# Shaping an antibody against bis(5'-nucleosyl)-tetraphosphatase

The target, an asymmetrical bis(5'-nucleosyl)-tetraphosphatase from the DPANN group: MERSAGMVLFRERNGKREYLLLHYNYKSEYWGLAKGLIEKDESEEDTALRETKEETGLEKIEFVNGFKNKIGYFLKREEKVIYKEVIWFLGKVSDENDGKVSEEHDKLGWFSYEETLKMMKFKKDRSMVVKAEKFLKNK

The starting antibody Fv: VH: EVKLVESGGGLVKPGGSLKLSCTASGITNKFKKMSWVRQIPEKRLEWVASIGWKDRTRYPDSVKGRFTISRDNVRNILYLQMSSLRSEDTALYYCARGKMLSYWGQGTLVTVSS VL: DIVMTQAAFSNPVTLGTSASISCRSTKSLLYDDGNYRLYWYLQKPGQSPQLLIYQGANLASGVPDRFSSSGSGTDFTLRISRVEAEDVGVYYCAQLFQLPITFGGGTKLEIK

This is the structural model for those sequences.
């Protein structure tokens, strides 16, 4: 079983909510959320925050209390089927700058809810943004 | 542009100590991983130490307990404190930046010889 | 530990022809995004290593498109189409999937 943690990032500007996406410049290019493998002796929260800060350079990120969602799915790896788990948190960004992309990505961007869903490749990641928007509207 | 410059290499006797420095310029993300990687000429590269988020350190067994990586995030200097040096620690020591080892310095030579 | 294995030398190549360099790992390097945590570095004579290929197949900034990498599972191939004199050096594969980070022994590219 493989375990990762990640974070949906949002900010409020001019009365509008924006979500952060990272562009992954892989063979199959896509926009997605920051996440990574949980390292030995690292909590889920520390993993999510570490990946986010390392990939974006953003410094002022607060966890939104009450949002913690687990997604599980099966992956095929070299004729083996493994179970993958991702723990998703929600973070509010109060940095005044937009952040700065790491060398692993070629760009980042802040997008409206609708634009975010349109740009994201993976249904499981999109569902997490849907849950985040619904959660934030109920607060 | 990211630029890494190592210093502090030299000749030291077995059992001795040496402290390497790496000055980083052109960096804008303070949270990135920094690493030391060493190379014996005509031999493979060997990862030696990394320092990451919250200054968490990692070492392979070959140097654990003898080497200490640290950094000054204000001055952007990476350090490698080496102690209990052995002849097999003789190598060119590179400073590298990023989890993908995307930027490398020129290296500083450490020679451990009696 | 994940062991990375390379032959020490490639077959010498004629300028303008293609070359292939193989790398094998003892464990799958596949990540859940469909990309491999497999990296290629070139060390030209008298220089430090430089990143060529990241996450299996992506060209690093400034690397010519005559370089490519392919493979699956534990077997990876760096291909250089139309080899040039400046391509001389030692090519290292590396895995950054897990600690300890490990490198192959390097493959020296030679020109006839």
């Amino acid at each position: 079983m493989e375990r990762s943690a990640g974070m949906v990032l949002f900010r409020e500007r001019n009365g509008k909510r924006e979500y952060l996406l990272l562009h992954y410049n892989y063979k199959s290019e896509y926009w997605g959320l920051a996440k990574g493998l949980i390292e030995k002796d690292e909590s889920e929260e520390d993993t999510a925050l570490r990946e986010t800060k390392e990939e974006t350079g953003l410094e002022k990120i607060e966890f939104v209390n009450g949002f913690k969602n687990k997604i599980g799915y099966f992956l095929k790896r070299e004729e083996k089927v493994i179970y993958k788990e991702v723990i998703w948190f929600l973070g509010k960004v109060s940095d005044e700058n937009d952040g700065k992309v790491s060398e692993e990505h070629d760009k980042l961007g802040w997008f409206s809810y609708e634009e975010t869903l349109k740009m994201m490749k993976f249904k499981k990641d999109r569902s997490m943004v849907v849950k985040a928007e619904k959660f934030l509207k109920n607060k | 542009e990211v630029k890494l410059v190592e210093s502090g290499g030299g000749l030291v006797k077995p059992g001795g100590s040496l402290k390497l420095s790496c000055t980083a310029s052109g960096i804008t993300n303070k949270f990135k991983k920094m690493s030391w990687v060493r190379q014996i000429p005509e031999k493979r590269l060997e990862w030696v130490a990394s320092i990451g988020w919250k200054d968490r350190t990692r070492y392979p067994d070959s140097v654990k307990g003898r080497f200490t990586i640290s950094r000054d995030n204000v001055r952007n200097i990476l350090y490698l404190q080496m102690s209990s040096l052995r002849s097999e620690d003789t190598a060119l020591y590179y400073c590298a930046r990023g989890k993908m080892l995307s930027y490398w310095g020129q290296g500083t030579l450490v020679t451990v010889s009696s | 530990d994940i062991v990375m294995t390379q032959a020490a030398f490639s077959n010498p190549v004629t300028l303008g022809t293609s070359a292939s360099i193989s790398c094998r790992s003892t464990k799958s390097l596949l990540y859940d995004d469909g990309n491999y945590r497999l990296y290629w570095y070139l060390q030209k004579p008298g220089q430090s290593p430089q990143l060529l290929i990241y996450q299996g197949a992506n060209l690093a900034s400034g690397v010519p498109d005559r370089f490519s990498s392919s493979g699956s599972g534990t077997d990876f191939t760096l291909r250089i189409s139309r080899v040039e004199a400046e391509d001389v050096g030692v090519y290292y594969c590396a895995q950054l999937f897990q600690l300890p980070i490990t490198f192959g022994g390097g493959t020296k590219l030679e020109i006839k």

The heavy chain faces a charged, largely helical stretch of the target from E39 to E59, plus the loop from K100 to E104. The light chain meets a more mixed surface that includes target Y26, L37, Y73, L75, R77 and K84. Numbering is sequential along each chain and follows no antibody scheme.

All structures and outcomes here are computed rather than measured, with each substitution's effect inferred from how a model rates the predicted interface. Each mutant is made from and compared with the working design, the best so far, which is initially the starting Fv.

## 1. What does light-chain Y31A do?

It is predicted to be neutral, and the working design stays. In CDR-L1, Y31 rests against target L37 and makes a backbone hydrogen bond to target R77. Alanine only grazes R77, and light-chain hydrogen bonds to target Y73 and Y26 also lapse. The ring appears dispensable here.

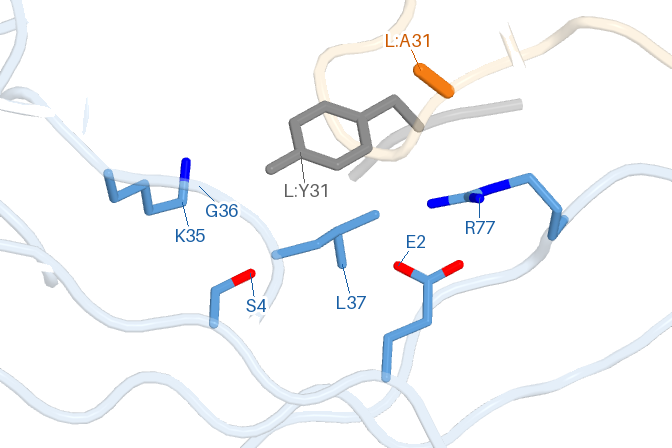
Light-chain Y31A, with the old side chain in gray, the new one in orange and target residues including L37 and R77 in blue. Only one of the repeated predictions is pictured each time, with dashes for its possible hydrogen bonds; the text counts only contacts that most of the models share.

## 2. How does heavy-chain N29S + W53F + L101F + light-chain Y31G fare?

This mutant ranks lower and is dropped. Heavy-chain S29 hydrogen-bonds to the backbone of target K53 instead of E54. Heavy-chain F53 keeps the tryptophan's packing against target D46, L49 and R50 but loses K53, while position 101 makes no lasting contact either way. Light-chain G31 lets go of the target, and its neighbor D32 loses its hydrogen bond to target Y73 and its packing against K84. Glycine may loosen that loop, but no single substitution can be blamed.

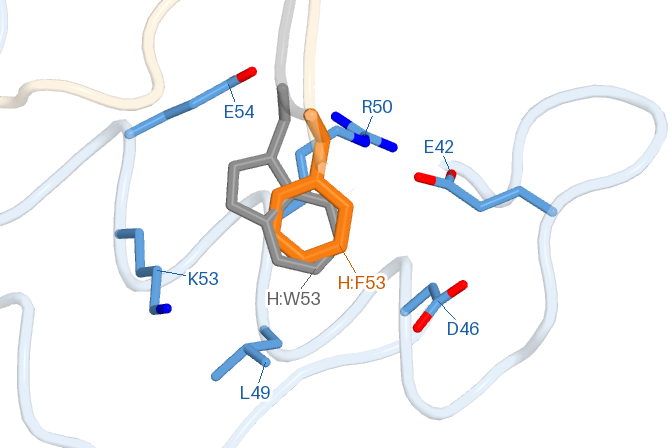
Heavy-chain W53F beside target D46, L49, R50 and K53.

## 3. What follows from heavy-chain G98R + S102H + light-chain D33S?

The modelled interface deteriorates sharply, and nothing is kept. Beforehand, heavy-chain G98 has no stable contact, heavy-chain S102 brushes target E103, and light-chain D33 leans on target Y30. The mutant cannot be placed reliably on the target. Larger side chains might distort CDR-H3, though no new contacts are available to support that idea.

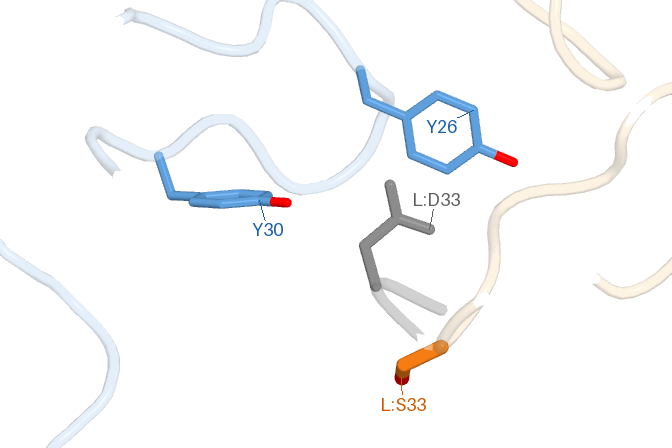
Light-chain D33S near target Y26 and Y30.

## 4. What is the effect of heavy-chain R58K?

The ranking hardly moves, so arginine stays. In CDR-H2, R58 forms a salt bridge with target E39, whereas lysine keeps the charge but finds no lasting partner. The backbone hydrogen bond from light-chain Y31 to target R77 also goes. Neither link seems essential in this design.

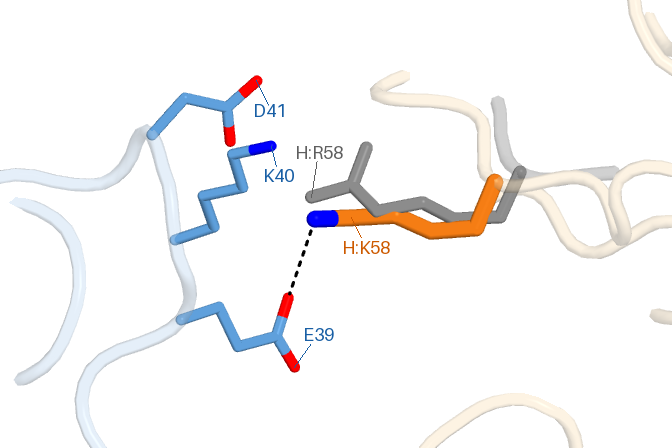
Heavy-chain R58K with target E39, K40 and D41.

## 5. Where does heavy-chain G98N + S102A + light-chain A57R lead?

The mutant is less likely to bind, by the model, and is set aside. The original residues offer little direct contact: heavy-chain S102 skims target E103, and light-chain A57 skims target K27. The new binding geometry is uncertain. Arginine near that lysine may be unfavorable, or CDR-H3 may need its glycine, but both mutants that replace G98 also change heavy-chain S102.

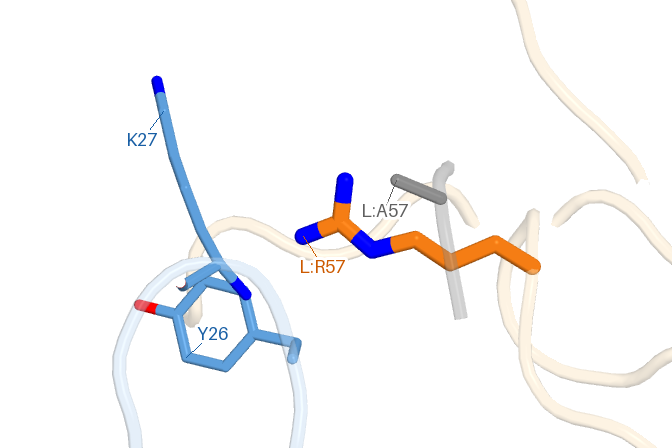
Light-chain A57R next to target Y26 and K27.

## 6. How does light-chain D32E compare?

It ranks about level and is not adopted. In CDR-L1, D32 hydrogen-bonds to target Y73, lies against L75 and K84, and forms a salt bridge with K84. The longer glutamate keeps the K84 interactions, loses the others and approaches the like charge of target E2. Heavy-chain W53 and R56 lose contacts with target D46. The preserved charge pair may explain the tolerance.

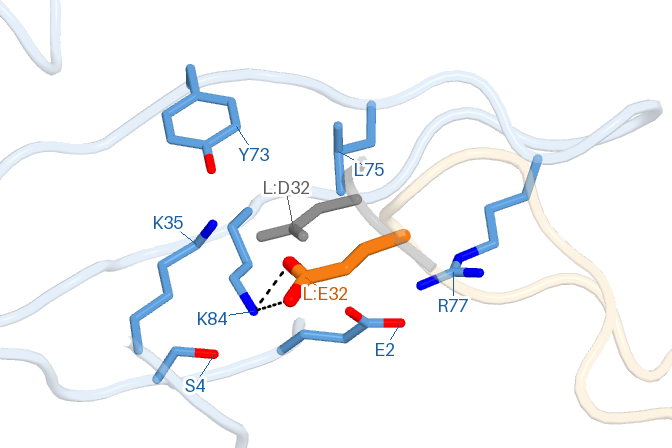
Light-chain D32E among target E2, Y73, L75 and K84.

## 7. What happens with light-chain L30D?

The modelled interface improves, and this mutant becomes the working design. Like leucine, aspartate at this CDR-L1 position lies against target R77 and makes a backbone hydrogen bond to it. A negative charge plausibly suits that arginine better. Elsewhere, light-chain F97 gains packing against target L37 and heavy-chain N29 bonds to the backbone of target K53, although heavy-chain R58 loses its bridge to target E39.

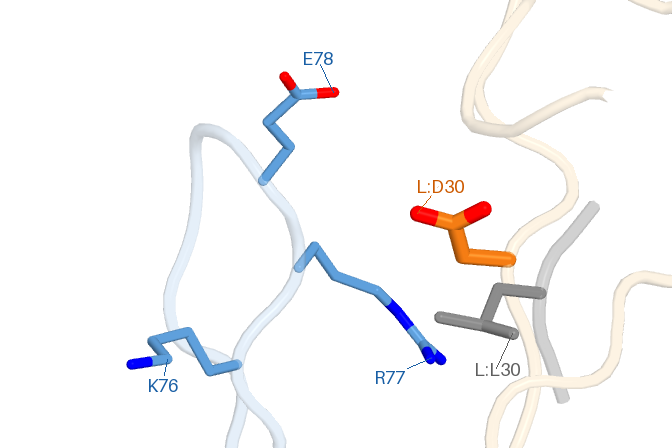
Light-chain L30D beside target K76, R77 and E78.

## 8. What does light-chain Y31A do next to D30?

Again it is predicted to be neutral, and tyrosine stays. Packing against target L37 and the backbone hydrogen bond to R77 give way to a glancing contact with R77. In both backgrounds, these contacts seem to add little.

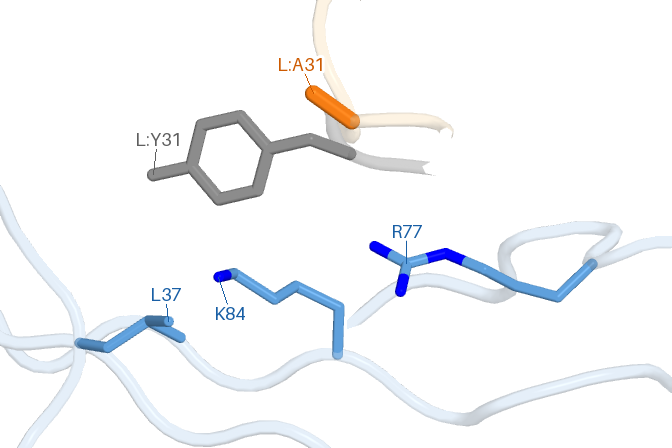
Light-chain Y31A with target L37, R77 and K84.

## 9. What comes of heavy-chain R56Y + S102Y + light-chain D33V + R37F?

The combination is predicted to bind worse and is discarded. Heavy-chain position 56 stays marginal near target D41, and position 102 shifts its packing from target E103 to E104. Light-chain F37 meets target L37 as arginine did, while V33 loses faint contacts with target Y30 and F122. Light-chain D32 also loses its salt bridge to target K84, which may outweigh new bridges from heavy-chain K33 and R58 to target E39.

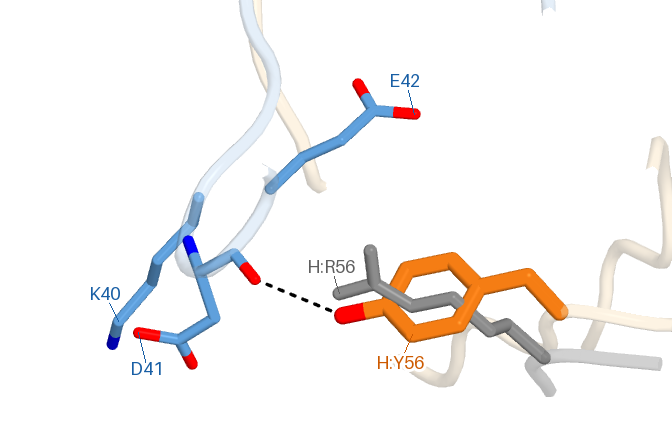
Heavy-chain R56Y near target K40, D41 and E42.

## 10. How does heavy-chain F31E + W53K + K99Y + light-chain N35Y turn out?

It ranks far lower, with no dependable placement, so the working design stands. The substitutions remove heavy-chain F31 from target K53, G57 and E59, and heavy-chain W53 from target L49, R50 and K53. They also take away the lysine that pairs with target E51 and E55 and enlarge the light-chain residue against target Y26. Losing aromatic packing and charge pairing together is a likely cause.

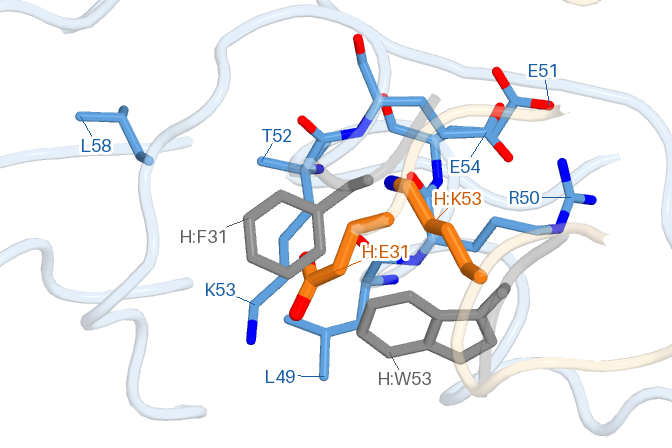
Heavy-chain W53K + F31E laid onto the earlier design's pose, with target L49, R50, K53 and E54.

## 11. What about heavy-chain G52R + W53F + R58H?

These CDR-H2 substitutions are predicted to be beneficial together, and all are carried forward. Where glycine has no lasting contact, R52 forms salt bridges with target E39 and E54 and lies against R50 despite their like charges. F53 covers target L49, R50 and K53 as tryptophan did, and position 58 remains peripheral near target E39. Heavy-chain K99 loses its bridge to target E51. The new arginine's reach into the acidic patch is the likeliest benefit, although it is not tested alone.

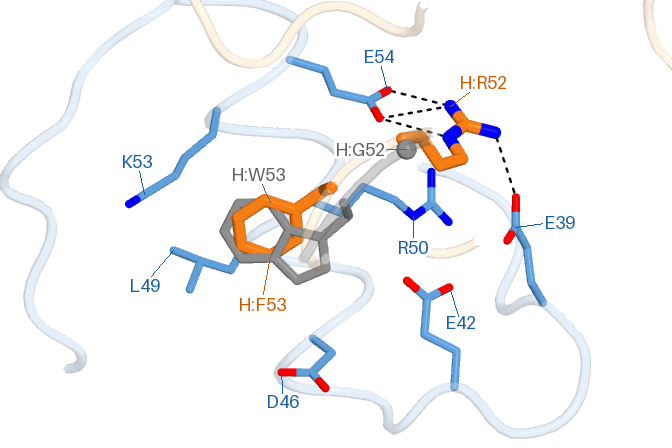
Heavy-chain W53F + G52R facing target E39, L49, R50, K53 and E54.

## 12. What results from heavy-chain K99R + Y103K + light-chain Y31E?

Predicted binding is much worse, and the mutant is dropped. In CDR-H3, R99 keeps lysine's bridge to target E55 and adds E51 and E104, but comes close to target R50. Heavy-chain K103 loses tyrosine's packing and hydrogen bond with target E103, and light-chain E31 leaves target R77. CDR-H1 also sheds contacts with target K100, E54 and G57. Extra salt bridges apparently do not make up for these losses.

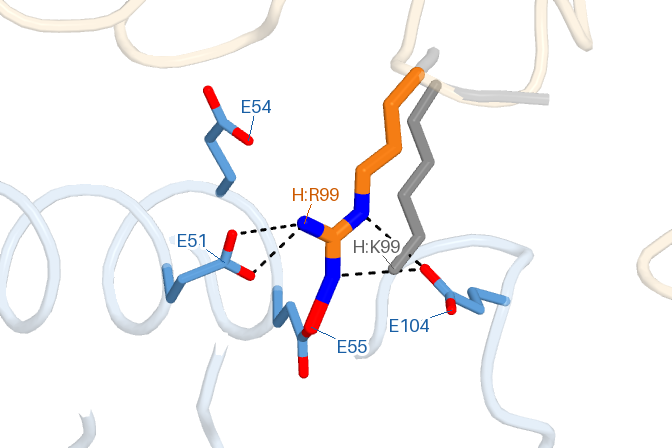
Heavy-chain K99R among target E51, E54, E55 and E104.

## 13. What is the effect of heavy-chain K33R?

It is predicted to be strongly deleterious, so lysine stays. This CDR-H1 lysine has no stable target contact, and arginine only just reaches target E39, while heavy-chain M100 gains packing against target E103. The contacts do not explain so large a drop.

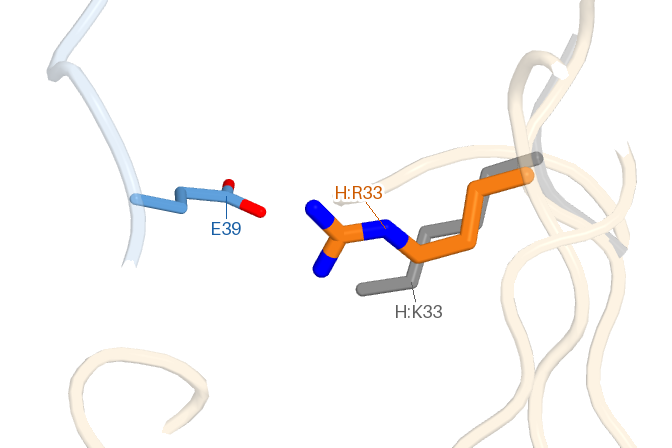
Heavy-chain K33R near target E39.

## 14. How does heavy-chain T28R + R52N + light-chain D32Q + Y54H fare?

By the model, this mutant is far less likely to bind, and it is not kept. It removes the charges that link heavy-chain R52 to target E39 and E54, and light-chain D32 to target R77 and K84. It also puts arginine where heavy-chain T28 meets target K100, and replaces the light-chain framework tyrosine against target H105. Poorer charge matching is plausible, but the resulting complex is too uncertain to show new contacts.

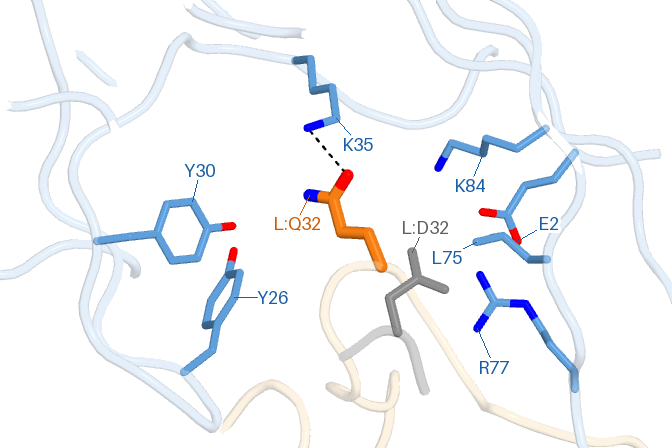
Light-chain D32Q with target E2, L75, R77 and K84.

## 15. Where does heavy-chain K32A + light-chain K27Y + A57S + L99Y lead?

The mutant ranks higher and becomes the working design. In CDR-L3, Y99 offers a hydrogen bond to target E39 that leucine cannot make. Heavy-chain A32 trims a lysine that only brushes target E54, E103 and E104, leaving a faint touch on E103. Light-chain S57 now grazes target K27, and light-chain position 27 remains unengaged.

Elsewhere, heavy-chain R52 adds a bridge to target E51, and heavy-chain N29 and F53 gain hydrogen bonds, while light-chain D32 loses its bridge to target R77. The benefit may come from both the new hydroxyl and a resettled heavy chain.

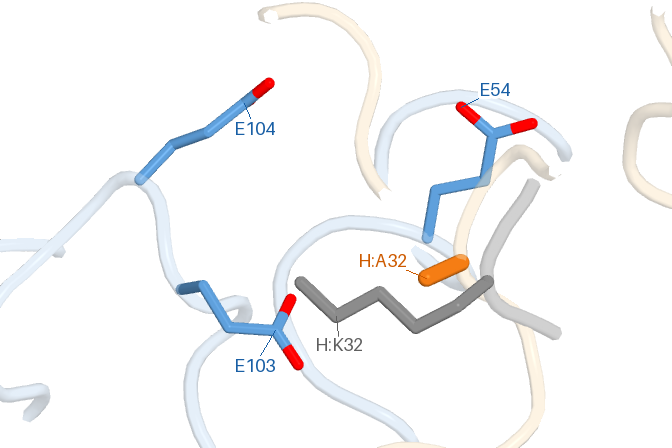
Heavy-chain K32A beside target E54, E103 and E104.

## 16. What happens with heavy-chain F31I + K99Q + light-chain D32Y + N58D?

The modelled interface deteriorates greatly, and the working design is unchanged. Heavy-chain I31 still meets target K53 but loses G57 and E59. Heavy-chain Q99 exchanges salt bridges with target E51 and E55 for hydrogen bonds to E51 and E54. Light-chain Y32 fits against target K35, Y73 and L75 but forfeits the K84 bridge, while light-chain D58 preserves the contacts with target Y26 and K27. Uncharged replacements seem to compensate poorly for the lost charge pairs.

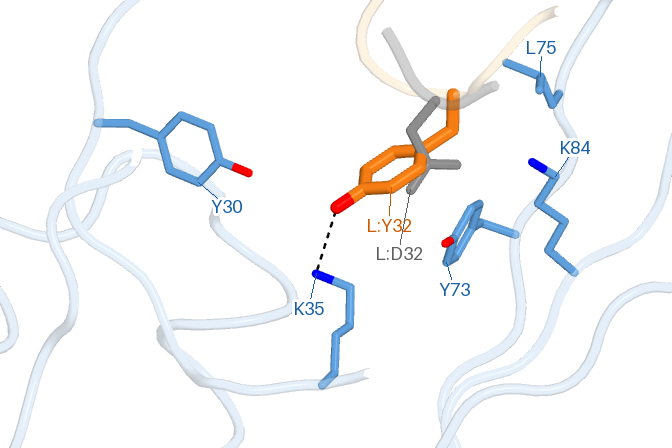
Light-chain D32Y among target K35, Y73, L75 and K84.

## 17. What follows from heavy-chain R52G + F53W + light-chain Y99S?

This mutant ranks much lower and is discarded. Heavy-chain G52 gives up the bridges to target E39, E51 and E54, and the short light-chain S99 loses the hydrogen bond to E39. Heavy-chain W53 still covers target L49, R50 and K53 and adds D46, but lacks the backbone bond to E54. Since the packing survives, the lost polar contacts are the more probable cause.

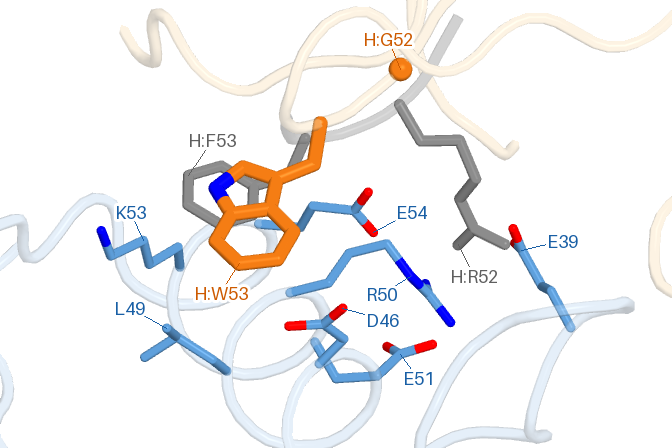
Heavy-chain F53W + R52G facing target E39, R50, E51 and E54.

## Which design ranks highest overall?

Mutant 15 does, ranking far above the start with a confidently predicted interface. It carries heavy-chain K32A + G52R + W53F + R58H and light-chain K27Y + L30D + A57S + L99Y.

Its sequence: VH: EVKLVESGGGLVKPGGSLKLSCTASGITNKFAKMSWVRQIPEKRLEWVASIRFKDRTHYPDSVKGRFTISRDNVRNILYLQMSSLRSEDTALYYCARGKMLSYWGQGTLVTVSS VL: DIVMTQAAFSNPVTLGTSASISCRSTYSLDYDDGNYRLYWYLQKPGQSPQLLIYQGSNLASGVPDRFSSSGSGTDFTLRISRVEAEDVGVYYCAQLFQYPITFGGGTKLEIK

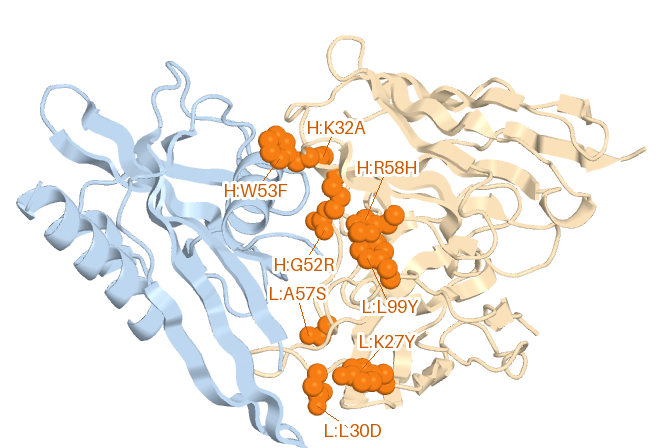
The whole final complex, with the target in pale blue, the binder in pale orange and side chains that differ from the start as orange spheres.

## What does this target want from a binder?

The predictions favor positive side chains facing target E39, E51, E54 and E55, supplied by heavy-chain R52 and K99, with light-chain Y99 donating a hydrogen bond to E39. They also favor aromatic rings at heavy-chain positions 31 and 53, around target K53, and at heavy-chain 103, against target E103. Near target R77 and K84 the charge preference reverses, toward aspartate at light-chain 30 and either acid at light-chain 32. Only L30D is shown to help on its own, so the other gains are inferred from combinations.

Light-chain Y31 tolerates alanine, and heavy-chain position 58 accepts lysine or histidine in the backgrounds tried. The predictions argue against heavy-chain K33R, and against combinations that neutralize the main charge pairs, replace heavy-chain G98 or strip the aromatic packing, even when new salt bridges appear.